# Mutating a nanobody against ribosomal protein bS6

The target is the bacterial small ribosomal subunit protein bS6.

Target sequence: MNRKYDVVSILRPSLDESAIDVIHKEISEVIKSNDGEITEQGVWQKRKFAYQVEGLKEGIYTITTFEGPSNIPSEIDRVLKISDDVIRHKVLKVES

Starting nanobody, numbered sequentially along its chain: EVQLVESGGGLVQAGGSLRLSCVASGIGAELDVMAWYRQPPGNERDWVATIIDDDTRYADSVKGRFTVSRDNAKNTLYLQMNSLEPEDTATYYCWDIFRDIWGQGTLVTVSS

Predicted complex (target, then binder):
């Protein structure tokens, strides 16, 4: 059964657009290779944190919205967990 | 340690309104990246809304009726619920997405 998800991520603020695109491609390839479909993907905004996150004062917020089988969230978690450029991520189930 | 406490639930007639509160406490508590979910009786927890900084997203079933807002001075996230319907009956939870902390929930019952 396909479900809707958002991947919310905070990336290191030093990344340029091409580095962000590499991360977005990684996410999209995991989704597509597991029979998922992306409905939205992009950079939200570079945000100043109210408090430091892992020693950083700011980060780049991104979102990818997709539909697909329920195994995809764990595959995304696996890939993003080991990325040096992803400070935080979370996959949310958003269908309702 | 951050803690979330929801309040403002109760019994309301269809067409009515309620405002739920989610108060964050503890050192480093922030409300920058939060969500509201609800669990109808006997069902799975359903997404209601997400707020990231100043951007909000809503489930289709609540768009135009529910509004998320935040008061950083009070460390409080709000869910304003208008035009309530019986199918909105659920326990409502706030969720600190990146800390993975849930409140205990507040029950909303909408009678016809």
């Amino acid at each position: 059964m396909n479900r809707k998800y958002d991947v919310v991520s905070i990336l290191r603020p030093s990344l340029d657009e091409s580095a962000i695109d590499v991360i977005h491609k990684e996410i999209s390839e995991v989704i597509k290779s597991n029979d998922g479909e992306i409905t939205e993907q992009g950079v939200w905004q570079k945000r100043k944190f109210a408090y430091q996150v892992e020693g950083l004062k700011e980060g780049i917020y991104t979102i990818t919205t997709f539909e697909g089988p329920s195994n995809i969230p764990s595959e995304i978690d696996r890939v993003l967990k080991i990325s040096d450029d992803v400070i935080r991520h979370k996959v949310l189930k958003v269908e309702s | 340690e951050v803690q979330l406490v929801e309040s403002g639930g109760g019994l309301v007639q269809a067409g009515g309104s309620l405002r739920l509160s989610c108060v964050a406490s503890g050192i480093g508590a922030e409300l920058d990246v939060m969500a509201w979910y609800r669990q109808p009786p006997g069902n799975e927890r359903d997404w209601v809304a997400t707020i990231i900084d100043d951007d909000t997203r809503y489930a289709d079933s609540v768009k135009g009726r529910f509004t998320v807002s935040r008061d950083n001075a009070k460390n409080t996230l709000y869910l304003q619920m208008n035009s309530l319907e019986p199918e909105d009956t659920a326990t409502y939870y706030c969720w600190d997405i990146f800390r993975d902390i849930w409140g205990q929930g507040t029950l909303v019952t909408v009678s016809s």

Nothing here is measured in a laboratory: every structure and every outcome is a computed prediction.

## 1. Ile97 to Phe

According to the prediction, changing the binder's Ile97 to Phe makes binding far worse than in the parent, the best design so far. In the binder's CDR3 loop, isoleucine rests against Lys90 and Leu92 on a target strand. With phenylalanine, the binder cannot be placed reliably. A rigid ring may be too bulky for this spot, and the mutation is dropped.

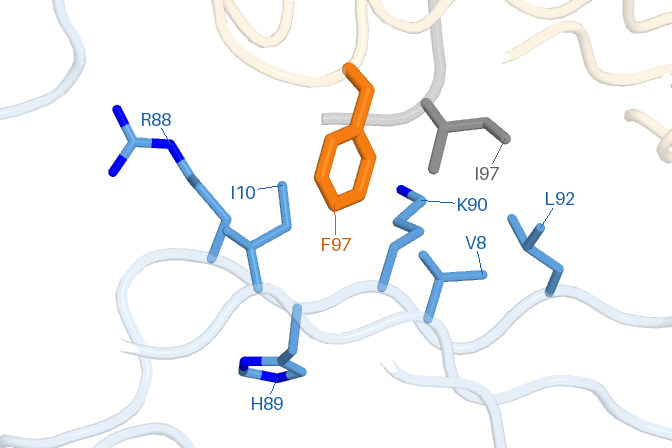
Ile97 to Phe near target Lys90 and Leu92, with the old side chain in gray, the new one in orange and target residues in blue. Dashes in these pictures mark polar contacts in a single prediction; the text goes by what most predictions agree on, which may be fewer bonds.

## 2. Asp55 to Asn

Asp55 to Asn, in CDR2, stabilizes the modelled complex. Aspartate lies against target Trp44 and hydrogen bonds to it. Asparagine keeps the packing, bonds to the backbone of Trp44 and adds a hydrogen bond to target Gln45. Elsewhere, the binder's Arg57 loses its salt bridge to target Glu40.

The amide has nearly the same shape as the acid, but it is uncharged and can donate hydrogen bonds, which may suit this strand better. This design becomes the parent.

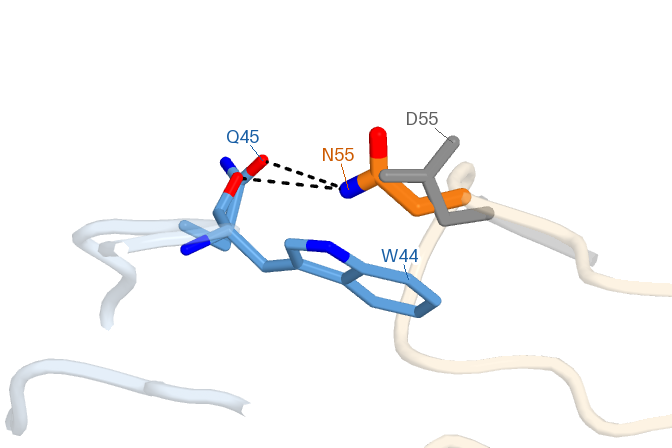
Asp55 to Asn beside target Trp44 and Gln45.

## 3. Asn55 to Ser

For Asn55 to Ser, the computed verdict is a loss. Serine still touches target Trp44 but makes neither of asparagine's hydrogen bonds, and the binder's Ile52 loses contact with target Tyr61. Serine may be too short to engage the strand fully. Asn55 stays.

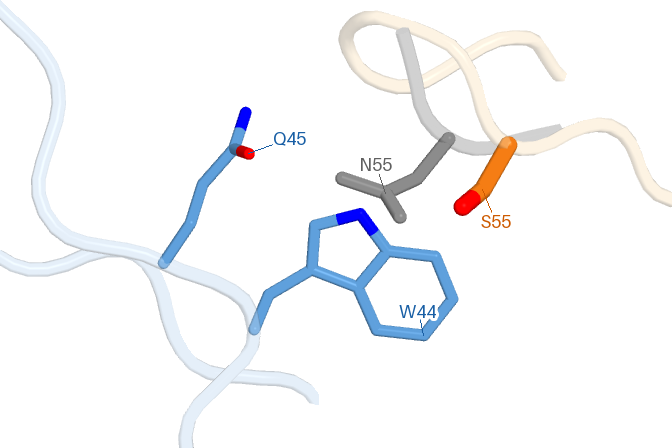
Asn55 to Ser with target Trp44 and Gln45.

## 4. Asn55 to Lys

The Asn55 to Lys variant is predicted to preserve affinity. Like serine, lysine contacts target Trp44 without the hydrogen bonds to its backbone and to target Gln45, so those bonds are not indispensable. Its long aliphatic stem may compensate by covering the indole ring. With nothing gained, the parent keeps asparagine.

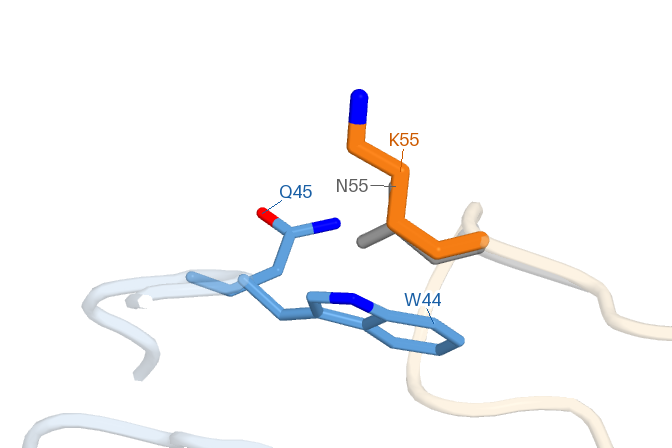
Asn55 to Lys alongside target Trp44 and Gln45.

## 5. Asp32 to Gln

In the prediction, the Asp32 to Gln variant binds about as well as the parent. This CDR1 aspartate only grazes Ala50 in a target loop, and glutamine finds no consistent partner. The negative charge appears to contribute little in this parent, which is retained.

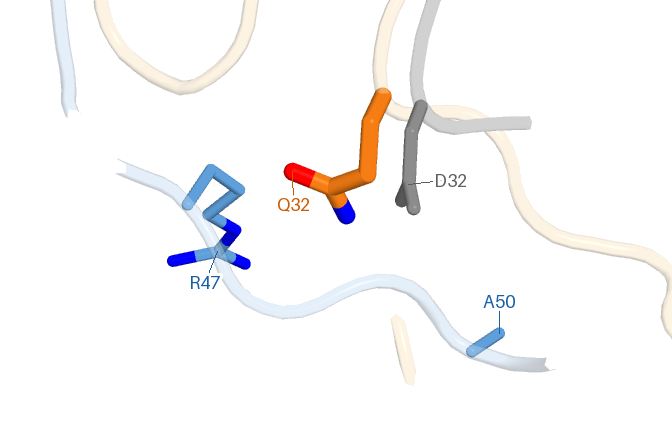
Asp32 to Gln near target Arg47 and Ala50.

## 6. Arg57 to Asn

Arg57 to Asn greatly destabilizes the computed complex. In the parent, this CDR2 arginine forms a salt bridge with target Asp6 and lies against target Trp44. The variant has no dependable binding arrangement. Asparagine lacks both the positive charge and the reach of arginine, and either could account for the loss. Arg57 is kept.

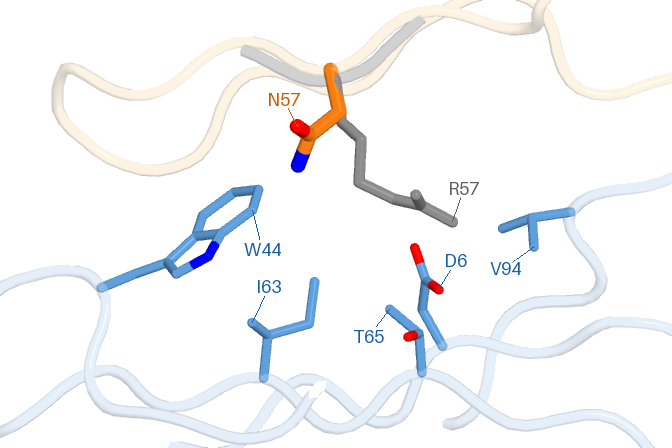
Arg57 to Asn, with the variant overlaid on the parent's pose near target Asp6 and Trp44.

## 7. Gly28 to Met

Gly28 to Met, in CDR1, receives a neutral predicted verdict. Glycine brushes target Tyr51, and methionine is just as loosely associated with target Gln52. The binder's Asp32 gains a hydrogen bond to target Tyr61, while its Ile52 loses contact with target Val8. The added hydrophobic side chain seems to find little to cover, and it is not carried forward.

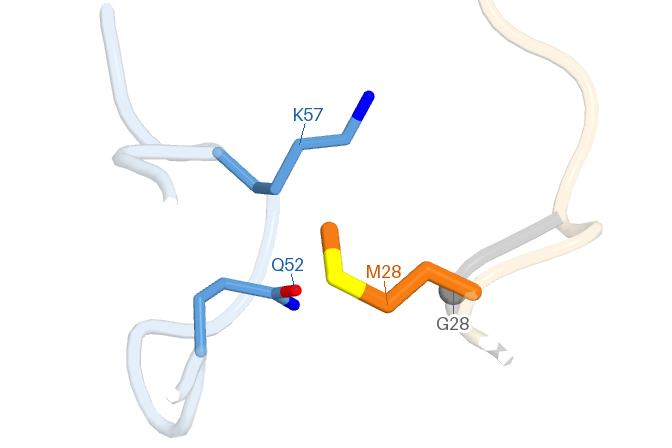
Gly28 to Met near target Gln52 and Lys57, with the parent overlaid on the variant's pose.

## 8. Glu30 to Gly

The Glu30 to Gly variant is expected to retain the parent's affinity. The CDR1 glutamate sits against target Ala50 and Tyr51, whereas glycine keeps only a faint contact with Ala50. Removing the whole side chain has little effect, which suggests that a visible contact need not bear much load. The parent is unchanged.

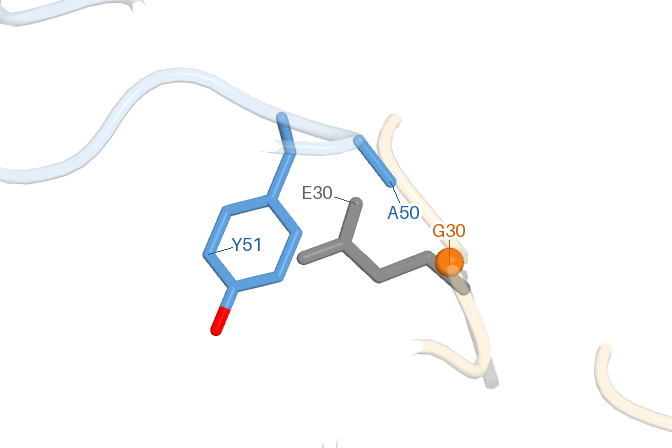
Glu30 to Gly beside target Ala50 and Tyr51.

## 9. Asp32 to Glu

As modelled, the Asp32 to Glu variant binds much like the parent. Longer by one methylene, glutamate trades a marginal contact with target Ala50 for packing against target Lys48. No salt bridge is seen despite the opposite charges, which may explain the lack of benefit. Asp32 stays.

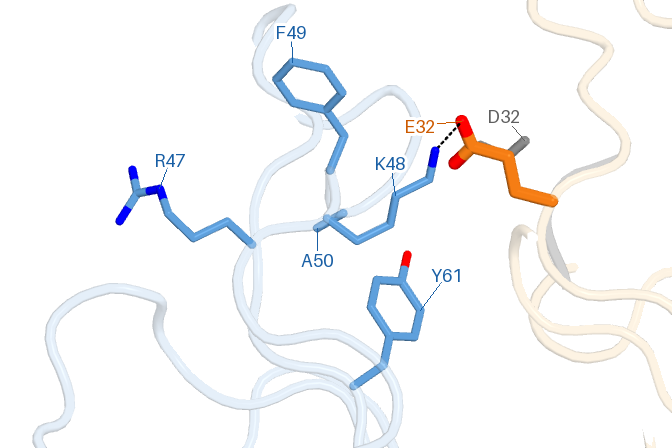
Asp32 to Glu near target Arg47, Lys48 and Ala50.

## 10. Gly28 to Ile

Gly28 to Ile leaves the predicted stability of the complex essentially unchanged. Glycine's glancing contact with target Tyr51 disappears, and isoleucine makes no lasting contact of its own. Together with the methionine design, this suggests that position 28 lies outside the working interface. Glycine is retained.

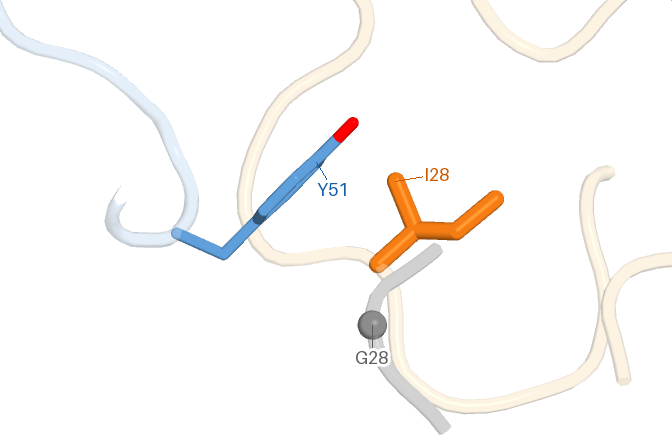
Gly28 to Ile near target Tyr51.

## 11. Phe98 to Leu

The computed verdict on Phe98 to Leu is a large loss. This CDR3 ring nestles against target Val8 and Ile10 and against Arg88, His89 and Lys90 on another target strand. With leucine, no trustworthy pose emerges. Hydrophobicity alone appears insufficient, perhaps because the site needs a broad, flat side chain to span it. Phe98 is kept.

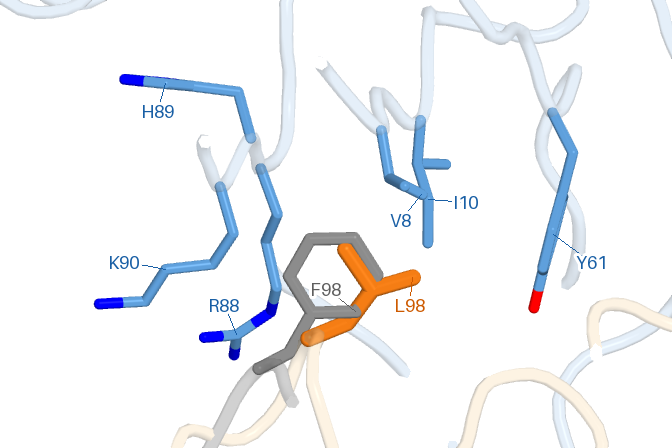
Phe98 to Leu among target Val8, Ile10, Tyr61, Arg88, His89 and Lys90.

## 12. Phe98 to Val

The Phe98 to Val variant is predicted to lower affinity sharply. Again the binder's placement becomes uncertain. Valine is shorter than leucine and branches close to the backbone, so it probably fills even less of the space between target Val8, Ile10 and the Arg88 to Lys90 stretch. The parent stands.

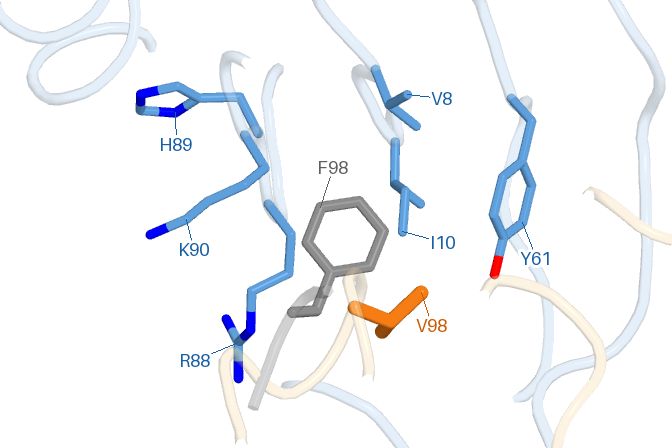
Phe98 to Val with target Val8, Ile10 and Arg88 through Lys90.

## 13. Ile52 to Gly

According to the prediction, the Ile52 to Gly variant binds better than the parent. The CDR2 isoleucine contacts target Val8, Trp44 and Tyr61, while glycine only skims target Trp44 and Gln45. Other binder residues take up contacts: Val33 now meets Trp44, and Asp32 both packs against Tyr61 and hydrogen bonds to it. Meanwhile, the binder's Asp53 loses a hydrogen bond to Gln45, and its Arg57 no longer rests on Trp44.

A plausible reading is that isoleucine acts as a spacer, and its removal lets CDR1 settle against the target's aromatic rings. Glycine may also give CDR2 useful backbone freedom. This design becomes the parent.

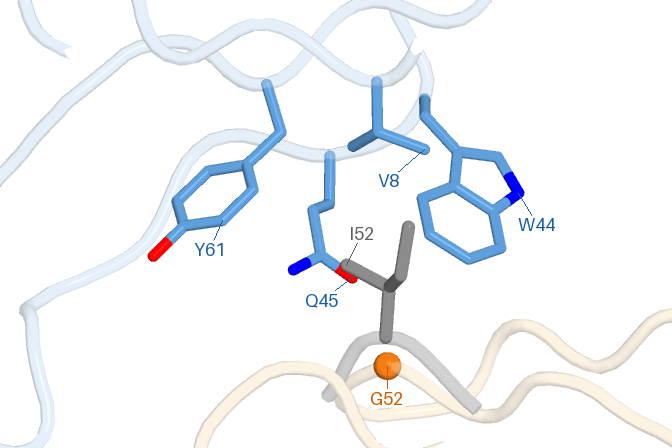
Ile52 to Gly beside target Val8, Trp44, Gln45 and Tyr61.

## 14. Ile97 to Lys

Ile97 to Lys severely destabilizes the modelled complex. In this parent, isoleucine touches target Val8 as well as Lys90 and Leu92. The variant yields no reliable pose. Lysine would bring a charge onto a largely nonpolar patch, next to a target residue of the same sign. Given the phenylalanine result, the site seems to prefer a compact aliphatic group, and Ile97 stays.

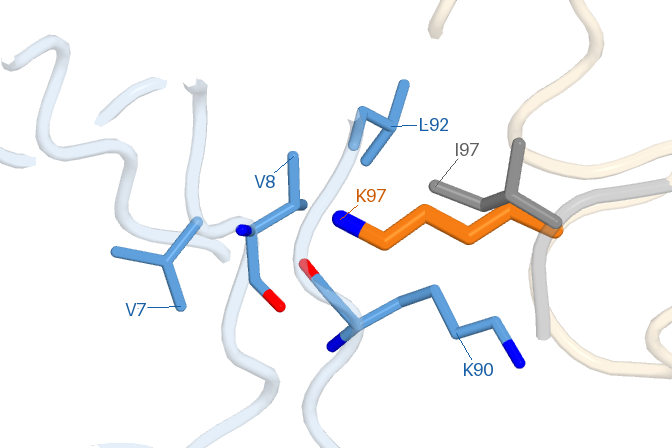
Ile97 to Lys, with the variant overlaid on the parent's pose near target Val8, Lys90 and Leu92.

## 15. Arg99 to Tyr

For Arg99 to Tyr, in CDR3, the predicted verdict is a large loss. Both side chains lie against target Tyr51, so the contacts do not explain the difference. Arginine may offer a cation–π interaction or help shape its own loop, but neither is established. The mutation is dropped.

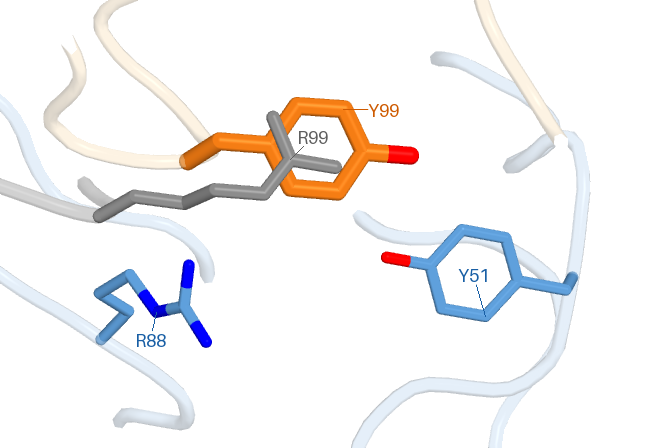
Arg99 to Tyr near target Tyr51 and Arg88.

## 16. Thr50 to Ile

The Thr50 to Ile variant is expected to have lower affinity. The CDR2 threonine makes only light contact with target Trp44 and Leu92, whereas isoleucine packs against Trp44. Closer contact brings no benefit here. As inferred for position 52, extra bulk near this tryptophan may hinder the seating of the rest of the binder. Thr50 remains.

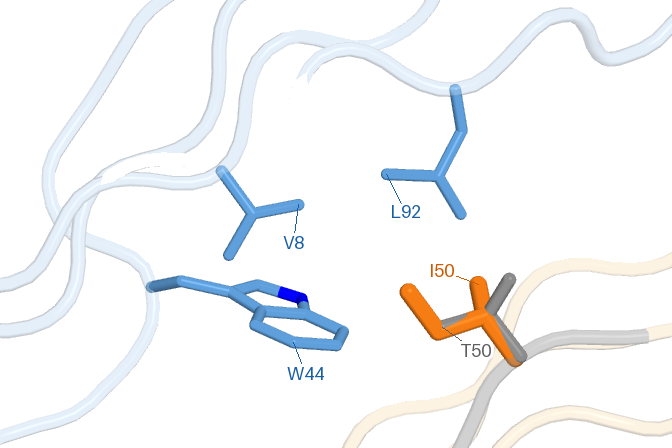
Thr50 to Ile with target Val8, Trp44 and Leu92.

## 17. Phe98 to Trp

The prediction has the Phe98 to Trp variant binding about as well as the parent. Tryptophan keeps phenylalanine's packing against target Val8, Ile10, Tyr61, Arg88, His89 and Lys90, although the backbone hydrogen bond to Arg88 disappears. The binder's Ile97 gains a backbone hydrogen bond to Lys90, and its Arg99 gains a hydrogen bond to target Tyr51. Its Asp100 loses a salt bridge to Lys90.

The site evidently accommodates a larger aromatic group, with gains and losses that may cancel. Phenylalanine is retained.

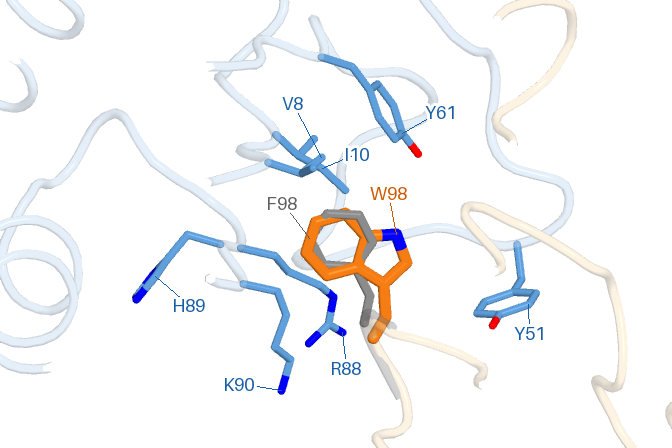
Phe98 to Trp among target Val8, Ile10, Tyr51, Tyr61 and Arg88 through Lys90.

## 18. Phe98 to Tyr

Phe98 to Tyr strongly destabilizes the predicted complex, and the binder shifts on the target. Tyrosine keeps its contacts with target Ile10 and Tyr61 and the backbone bond to Arg88, but leaves Val8, His89 and Lys90. It instead meets target Lys57 and Glu58, hydrogen bonding to the latter's backbone.

The binder's Ile97 lifts off target Lys90 and Leu92, and its Tyr37 loses a hydrogen bond to the backbone of target Lys93. New contacts from binder Asp32, Tyr37 and Glu44 do not make up the loss. Since tryptophan fits, size alone is an unlikely cause. More probably, the hydroxyl at the ring's tip is poorly accommodated in the original site. Phe98 stays.

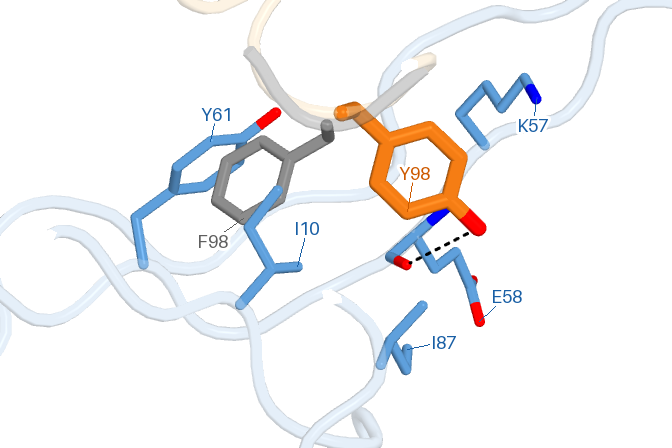
Phe98 to Tyr near target Ile10, Lys57, Glu58 and Tyr61, with the parent overlaid on the variant's pose.

## 19. Trp95 to Phe

The computed verdict on Trp95 to Phe is neutral. This CDR3 tryptophan lies against target Lys90 and Leu92, which the smaller ring scarcely reaches. The packing appears to matter less than that of Ile97 on the same two residues. The parent keeps tryptophan.

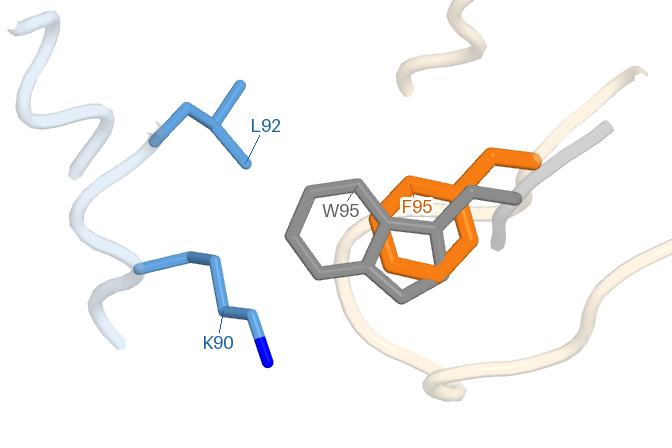
Trp95 to Phe beside target Lys90 and Leu92.

## The resulting design

The best design carries Asp55 to Asn and Ile52 to Gly, both in CDR2. It is predicted to bind far better than the starting nanobody, and its modelled interface is moderately confident.

Final sequence: EVQLVESGGGLVQAGGSLRLSCVASGIGAELDVMAWYRQPPGNERDWVATIGDDNTRYADSVKGRFTVSRDNAKNTLYLQMNSLEPEDTATYYCWDIFRDIWGQGTLVTVSS

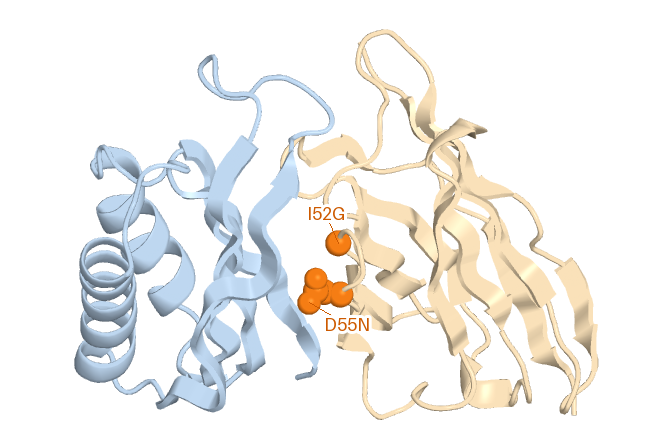
The final complex, with the target in pale blue, the binder in pale orange and the residues that differ from the start as orange spheres.

## What bS6 wants from a binder

The predictions favor a CDR3 that fits closely against the target strands bearing Val8, Ile10 and Arg88 through Leu92. Binder position 98 needs an aromatic ring without a hydroxyl: Phe or Trp serves, while Leu, Val and Tyr fare badly. Position 97 favors Ile over a ring or a positive charge. Arginine is best kept at 99, against target Tyr51, and at 57, where it pairs with target Asp6.

Around target Trp44, the predictions favor little bulk at binder positions 50 and 52, with Thr and Gly respectively preferred to Ile. At position 55, Asn outperforms Asp and Ser, and Lys does about as well as Asn.

Positions 28, 30, 32 and 95 tolerate the mutations tried. Position 32 deserves care, however, because it is varied only before Gly52 is introduced. In the final model, the binder's Asp32 bonds to target Tyr61 and joins Asp53 in forming salt bridges with target Arg47. The framework contacts from binder Tyr37, Glu44 and Trp47 to target Lys93 and Val94 remain untested.

Overall, the predictions favor preserving the CDR3 fit and both arginines while avoiding crowding at target Trp44, even when a larger side chain would make more contact there.